# A helical minibinder against a LexA-type DNA-binding domain

## The target and its site

The target is a LexA repressor DNA-binding domain-containing protein, and the sequence used here may be just one domain of it.

Target sequence: MNKRQKQIYDYIKKFIADNHYSPSIREITDGVGLKSSSTVHGHLDRMREKGYITFIDTCSRTLQIIE

The binder is a helical miniprotein of 94 residues.

Starting design: SRAEKLDRKLRLLYLNHRNYLKMAQKLLREGAPPRKIIKFARRVIQIAEDNLREVEKAMRRTKDKKAFRKLKKMERKLKKILRKLKKVIRKAKQ

Predicted structure:
């Protein structure tokens, strides 16, 4: 997992711990200081492929961390 | 397989919403401030309603009888979770 992906991972983990539900891609984008949600989506796709996270593309707020 | 992929997606979706329900019920049992309980429950109700709409959309589009039955079962589970979340709000207002 590269530096940016670790930043995203840690943000999701904290968001879920604080709120008890999953962040949207836009909330992640804003939270890690990126401008493009498509860039974040690309990172999330690769992180899911590598087994760091799960989510369902068409379903709202289904992100989970795999620890 | 396509059937196994659908099973995994529906299991993940169910577990997410079951965990939201468990958290709302936990807040109620622990005597959290009613405003906190209601705020959380309303948020996760909206999430469940959004995902229920996606399940219903998938049901209308599928022509596979087995997939339809799995989606229908998921629809029933989400509706049951929604009823229980609304009950949490009613109890928090008492």
């Amino acid at each position: 997992m590269n530096k940016r992906q670790k930043q995203i991972y840690d943000y999701i983990k904290k968001f879920i711990a604080d709120n008890h539900y999953s962040p949207s891609i836009r909330e992640i984008t804003d939270g890690v200081g990126l401008k493009s949600s498509s860039t974040v989506h690309g990172h999330l796709d690769r992180m899911r492929e590598k087994g760091y996270i799960t989510f369902i593309d068409t379903c709202s707020r289904t992100l989970q961390i795999i620890e | 397989s396509r059937a196994e992929k659908l099973d995994r997606k529906l299991r993940l979706l169910y577990l997410n919403h079951r965990n939201y329900l468990k958290m709302a019920q936990k807040l109620l049992r622990e005597g959290a401030p009613p405003r906190k309980i209601i705020k959380f429950a309303r948020r996760v109700i909206q999430i469940a309603e959004d995902n229920l709409r996606e399940v219903e959309k998938a049901m209308r589009r599928t022509k596979d009888k087995k997939a339809f039955r799995k989606l229908k079962k998921m629809e029933r589970k989400l509706k049951k979770i929604l009823r229980k979340l609304k009950k949490v709000i009613r109890k928090a207002k008492q």

The site is made mostly of loops from two stretches of the target. One supplies H20, Y21 and S22, with the helical residues N19 and E27 alongside. The other supplies T54, F55, I56, the run from T58 to T62, and Q64. All structures and binding effects described here are model predictions, and experiments might show something different.

In the starting design, binder helix 1 meets this surface through K9, L12, L13, N16, Y20 and M23, and binder helix 2 through F40, R43, I47 and N51. Each mutant is made from the best design so far and compared with it. Swaps always refer to binder positions.

## Binder helix 2 and the target loop around S60

The first mutant combines M23L on helix 1 with N51L on helix 2, and it is strongly disfavored by the calculation. Before the swaps, binder M23 rests against target H20, while binder N51 lies against target C59 and S60 and forms a hydrogen bond to the S60 backbone. The mutant cannot be placed on the target with confidence. Leucine is close to asparagine in size but has no polar side-chain group, so the loss of that bond is a plausible cause. With two swaps made together, however, the cost cannot be assigned to either.

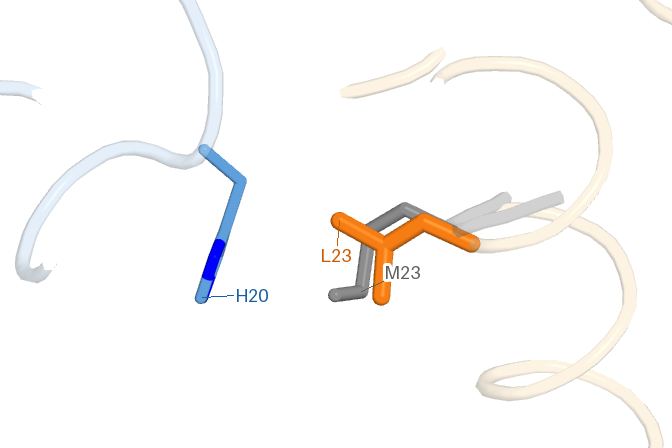
M23L beside target H20, with the mutant laid onto the earlier design's pose, the old side chain in gray, the new one in orange and the target residue in blue. Here and below, any dashes link polar atoms that lie close in one sampled model; the text follows the consensus of the predictions, so the two can differ.

N51I, made alone, is predicted to be deleterious. Again the model finds no reliable arrangement of the two chains, and this time position 51 is the only change. Isoleucine puts a branched hydrocarbon where an amide reaches the backbone of target S60. The likely lesson is that exposed loop backbone needs a polar partner, because covering it takes away its water without offering a replacement.

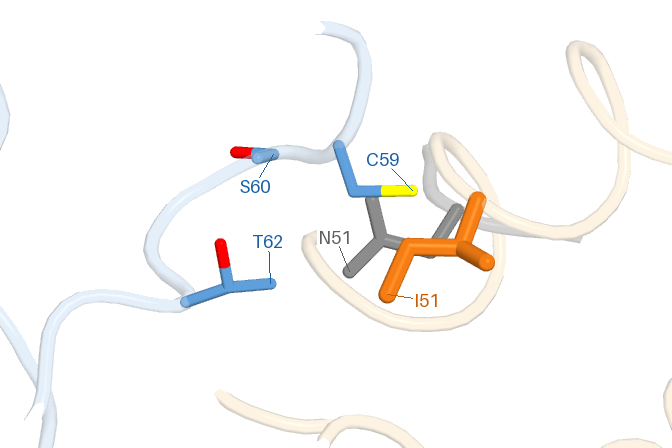
N51I with target C59, S60 and T62, the mutant superimposed on the earlier design's pose.

The calculation disfavors E54L, about one turn further along helix 2. Binder E54 only grazes target T58, yet with leucine in its place the binding mode becomes uncertain. So light a contact does not explain the result. One possibility is that this position at the rim stays largely in water, which suits glutamate better than leucine.

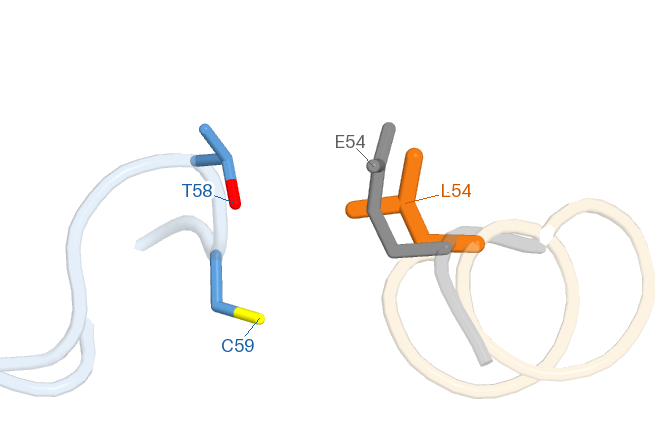
E54L next to target T58 and C59.

E54S, at the same position, is predicted to be neutral. The serine forms a hydrogen bond to the backbone of target T58, a residue that the glutamate merely brushes. A new hydrogen bond need not bring a net gain, particularly at the edge of an interface where water can satisfy the same groups. The swap is not kept.

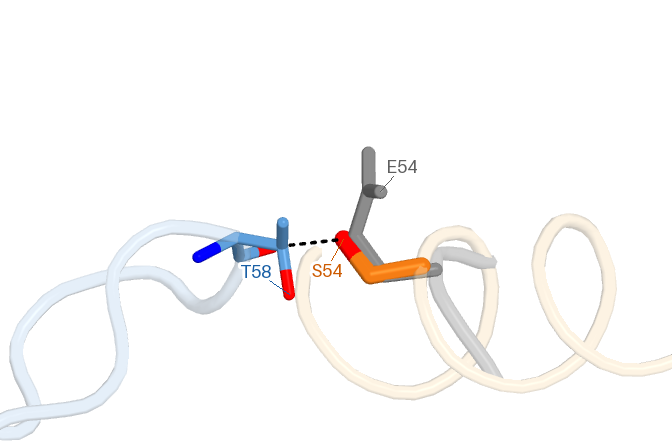
E54S next to target T58.

## The face of binder helix 1

Shortening a helix 1 leucine with L12A is disfavored by the calculation. Binder L12 sits against target T54, and the alanine mutant has no well-defined position on the target. Alanine is a very good helix former, so a weaker helix is an unlikely explanation. More probably, its methyl group is too short to cover the target surface that the leucine reaches.

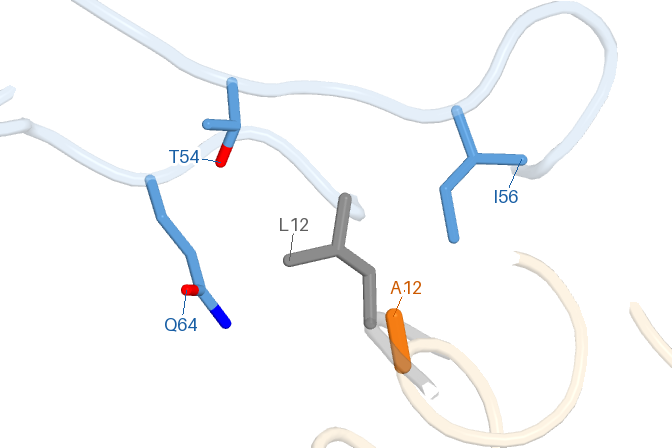
L12A among target T54, I56 and Q64.

For N19L, the predicted effect is deleterious. Binder N19 has no consistent contact with the target, but the model loses confidence in the complex once it becomes leucine. The contacts offer no explanation here. The case shows that a position without an obvious partner is not necessarily free to change.

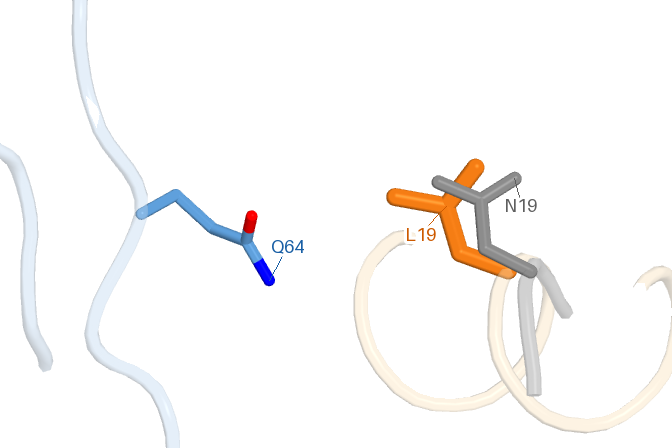
The binder swap N19L, shown with target Q64.

L13V exchanges one aliphatic side chain for another and is predicted to be strongly deleterious. Binder L13 presses against target C59, whereas the valine mutant cannot be docked reliably. Valine is shorter by a carbon and branches right beside the backbone, which also makes it less comfortable in a helix. Either the shorter reach or the altered shape could be responsible, and hydrophobic character alone appears insufficient at this position.

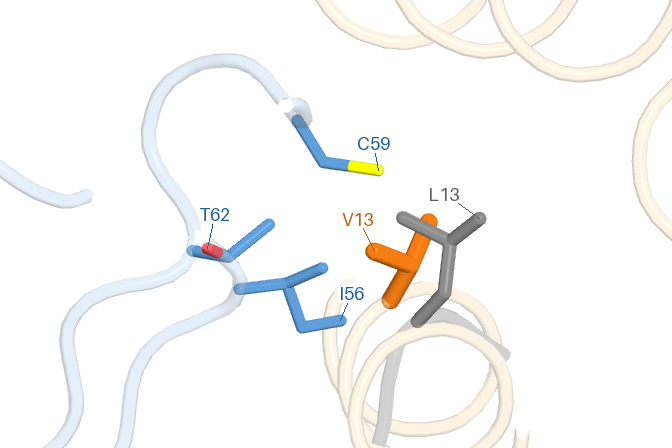
L13V with target I56, C59 and T62, the mutant overlaid on the earlier design's pose.

Y20R is favored by the calculation. Binder Y20 lies against target Y21 and forms a hydrogen bond to the backbone of target R61, and the arginine does both jobs as well. Elsewhere, binder I47 gains a contact with target S60. Arginine offers a flexible stalk that can lie along an aromatic ring and a tip that readily donates hydrogen bonds, so it may make the same interactions with better geometry. This mutant replaces the start as the best design so far, and R20 is carried forward.

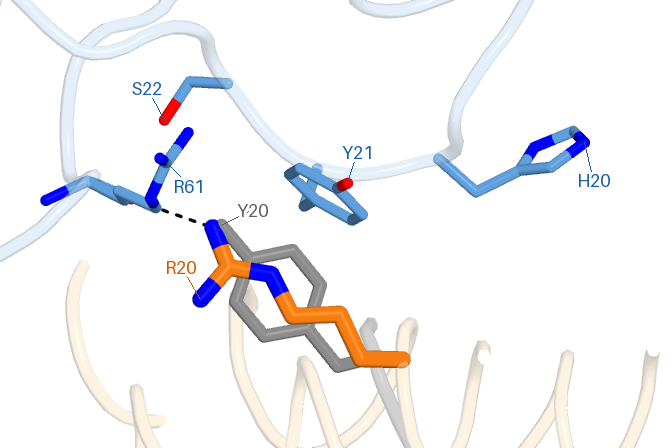
Y20R facing target H20, Y21, S22 and R61.

## Binder helix 2 between target Y21 and T58

The calculation strongly disfavors I47K. In the best design so far, binder I47 touches target Y21, S60 and R61, bridging the two stretches of the site. No dependable complex emerges with lysine there. The swap would put a positive charge into a closely packed spot beside target R61, which is itself positive. Burial of that charge, repulsion and the loss of isoleucine's compact shape are all plausible costs.

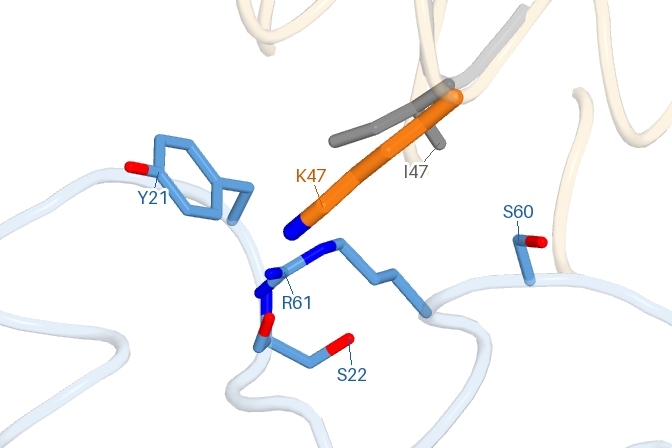
I47K with target Y21, S22, S60 and R61, the mutant laid onto the earlier design's pose.

N51M is predicted to be deleterious by a wide margin. The binder's asparagine fits against target C59 and S60 and bonds to the S60 backbone, while the methionine mutant leaves the binding mode unresolved. Methionine is unbranched and flexible, so branching is unlikely to be the whole problem with the earlier isoleucine. What the leucine, isoleucine and methionine side chains share is that none can stand in for the amide's hydrogen bonding.

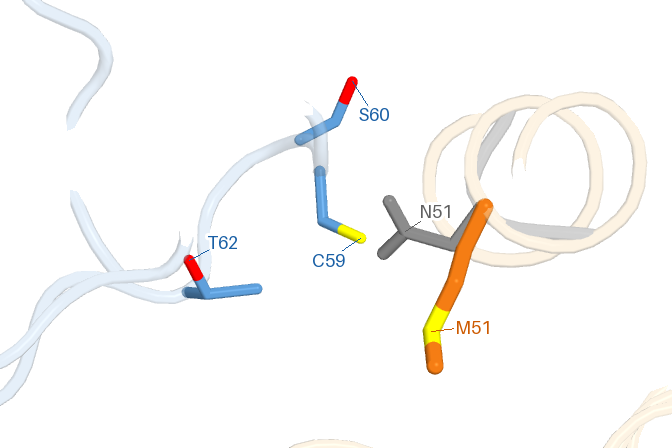
N51M with target C59, S60 and T62, the mutant superimposed on the earlier design's pose.

E54D, which keeps the charge and removes one methylene group, is disfavored by the calculation. Binder E54 makes only glancing contact with target T58 and C59, and the aspartate settles more firmly against C59. At the same time, binder I47 loses its contact with target S60, and binder N51 no longer packs against target C59 or S60. The local gain seems to come at the expense of a better fit along the rest of the helix, so a swap should be judged by its neighbors too. Glutamate stays.

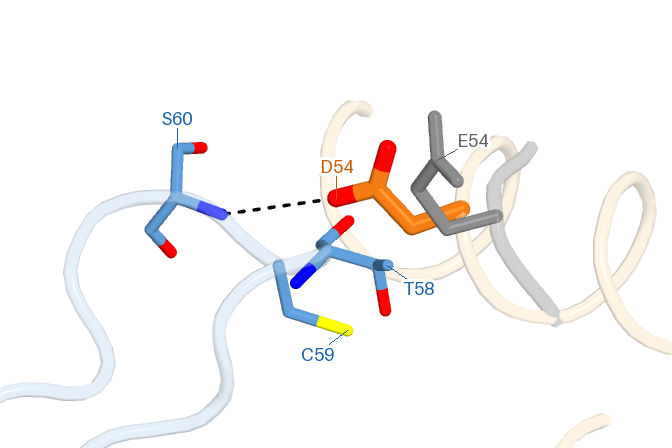
E54D beside target T58, C59 and S60.

## The flanks at target H20 and I56

The next mutant pairs K9D on helix 1 with F40Y on helix 2, and it is strongly favored by the calculation. Binder position 9 rests on target I56 both as lysine and as aspartate. At binder position 40, the ring stays against target H20 and Y21, and the tyrosine adds a hydrogen bond to the H20 backbone. That bond is the most visible change, but reversing a charge on a binder rich in lysine and arginine could matter without altering any contact. This mutant cannot separate the two effects. It becomes the best design so far, and both swaps are carried forward.

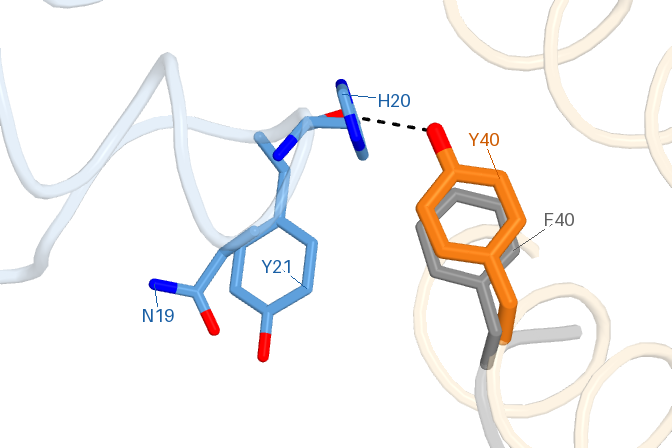
F40Y beside target N19, H20 and Y21.

Y40T is predicted to be highly deleterious. Binder Y40 covers target H20 and Y21 and bonds to the H20 backbone, whereas threonine makes no lasting contact with the target. Both side chains carry a hydroxyl, but threonine holds it close to the helix and has no ring. The position appears to need the reach and broad surface of a large side chain.

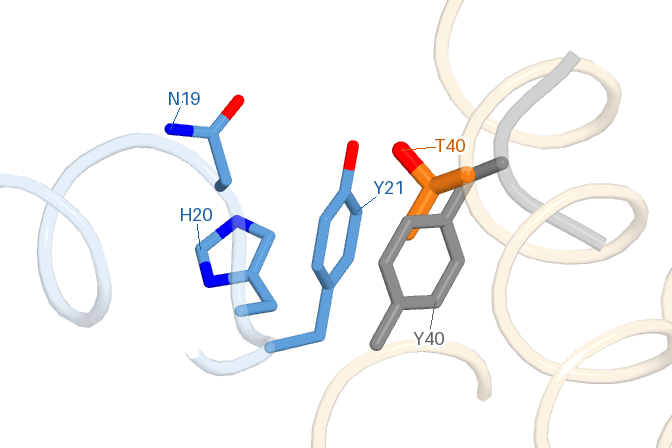
Y40T beside target N19, H20 and Y21.

On helix 1, M23Y is predicted to be beneficial. Binder M23 leans on target H20, and the tyrosine preserves that packing while adding a hydrogen bond to the histidine. Histidine is both aromatic and polar, so a ring bearing a hydroxyl is a natural partner, although the shares of ring and hydroxyl in the gain are unknown. Y23 joins the best design so far.

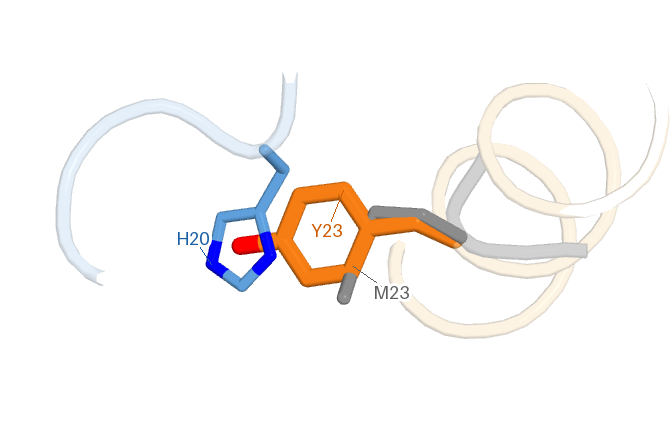
M23Y against target H20.

The calculation disfavors D9V. Aspartate and valine both sit against target I56, so the contacts do not account for the difference. Valine might look the better match for an isoleucine, but a negative charge may be useful on this very basic binder, or the position may be exposed enough to prefer a polar group. D9 is retained.

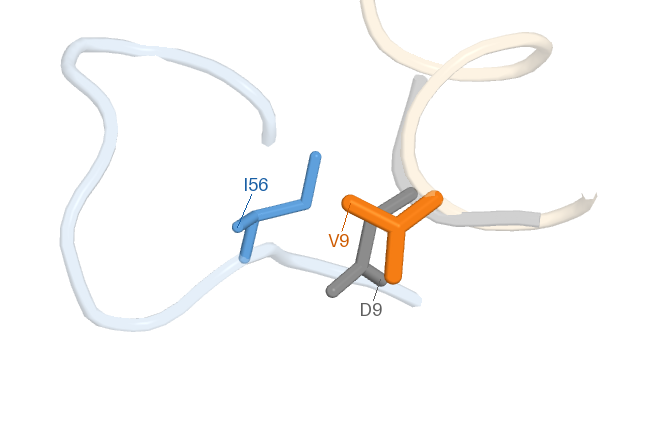
D9V against target I56.

## Around target S60, Q64 and H20

A mutant carrying N51S on helix 2 and V88I on helix 3 is predicted to be deleterious. The serine loses the asparagine's packing against target C59 and S60, along with its bond to the S60 backbone. Binder position 88 has no regular contact with the target in either form. Other contacts shift: binder L13 gains target I56, binder V44 gains target Y21 and binder E54 gains target C59, while binder I47 loses target S60. The simplest reading is that serine, though polar, is too short for this position, but an effect of V88I cannot be excluded. Neither swap is kept.

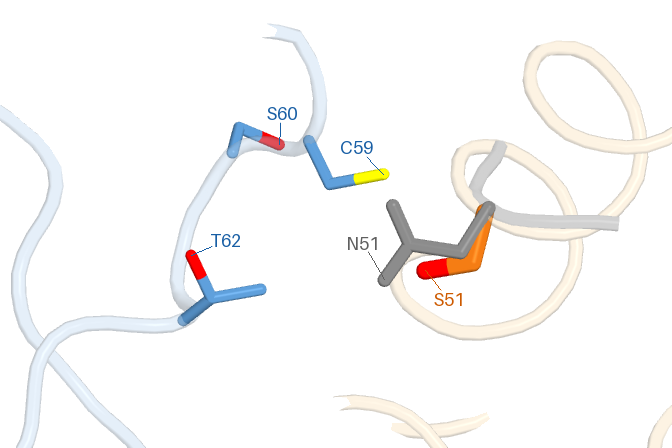
N51S with target C59, S60 and T62.

N16V, in the middle of the binding face of helix 1, is favored by the calculation. Binder N16 touches target T62 and Q64 and forms a hydrogen bond to Q64. Valine retains only the packing against Q64, while the nearby binder L13 gains a contact with target I56. The asparagine's bond may do little more than repay the cost of shedding water, and a compact nonpolar group may let the helix seat better. V16 is carried forward in the new best design so far.

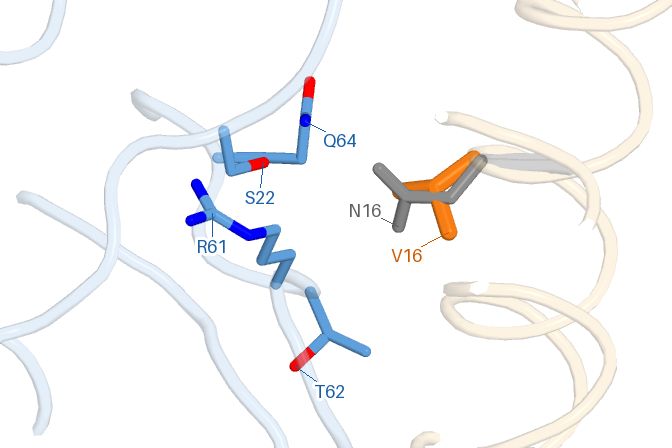
N16V with target S22, R61, T62 and Q64.

D50Q makes no appreciable difference in the calculation. Binder D50 just skims target S60, and the longer glutamine reaches it with a hydrogen bond. As with E54S, an extra polar contact at the margin may simply replace one with water. The aspartate stays.

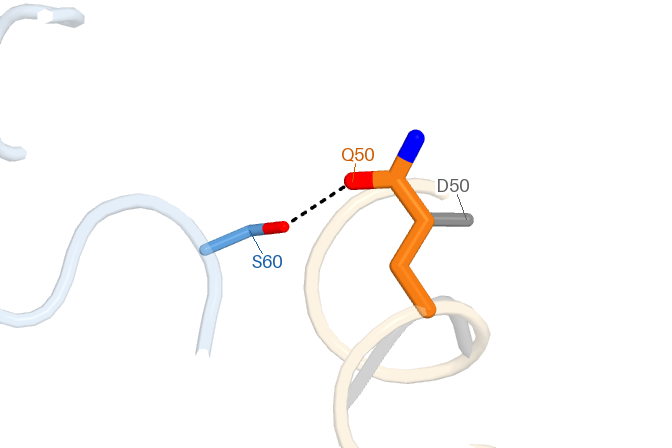
D50Q next to target S60.

Y40F, a return to the starting residue, is predicted to be neutral. Phenylalanine gives up the hydrogen bond to the backbone of target H20 but still lies against target H20 and Y21, and binder V44 picks up a contact with Y21. Taken with Y40T, this suggests that the ring matters much more than the hydroxyl. It also hints that K9D contributes to the earlier gain from K9D with F40Y, though the binder has since changed at positions 16 and 23 and K9D is never tested alone. Y40 remains in place.

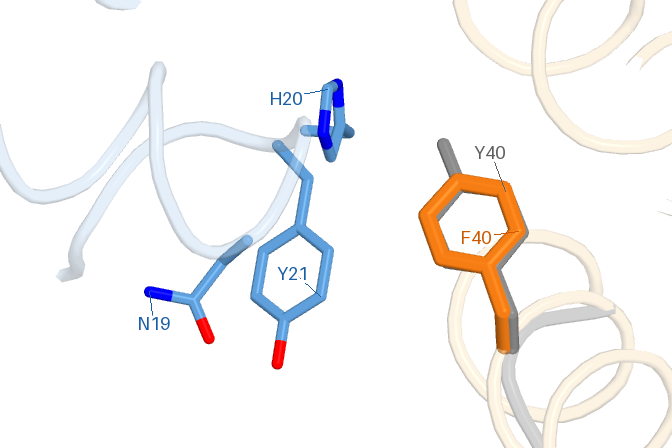
Y40F beside target N19, H20 and Y21.

## The interface as a whole

The best design overall carries K9D, N16V, Y20R, M23Y and F40Y. The calculation strongly favors it over the start, and its interface is predicted with confidence.

Final design: SRAEKLDRDLRLLYLVHRNRLKYAQKLLREGAPPRKIIKYARRVIQIAEDNLREVEKAMRRTKDKKAFRKLKKMERKLKKILRKLKKVIRKAKQ

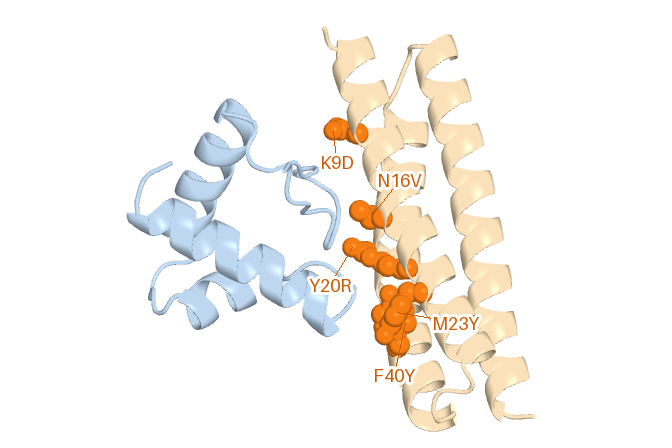
The whole final complex, with the target in pale blue, the binder in pale orange and the side chains that differ from the start as orange spheres.

Around target H20 and Y21, the predictions favor aromatic side chains: tyrosine at binder position 23, and either tyrosine or phenylalanine at position 40. Between the two stretches of the site, they favor residues that reach both. Binder R20 lies along target Y21 and, in the final model, forms hydrogen bonds to target S22 and the R61 backbone. Binder I47 provides nonpolar packing against target Y21, S60 and R61. Binder R43 also touches target Y21 and sits near the like charge of R61, but no mutant tests it.

Along helix 1, the predictions favor a nonpolar strip with leucines at positions 12 and 13 and valine at 16, which together cover target T54, F55, I56, C59 and Q64. The two asparagines of the starting interface thus fare differently. Binder N16 can give up its hydrogen bond to target Q64, whereas binder N51, which bonds to the backbone of target S60, is preferred over every mutant that replaces it. At the edges, aspartate is favored over valine at binder position 9, and glutamate or serine over leucine or aspartate at position 54.

The changes to avoid, by these predictions, are shorter side chains at binder positions 12 and 13, a small residue in place of the ring at 40, a positive charge at 47, hydrophobic residues at 51, and leucine at 19. Extra hydrogen bonds from the rim positions 50 and 54 bring no predicted gain.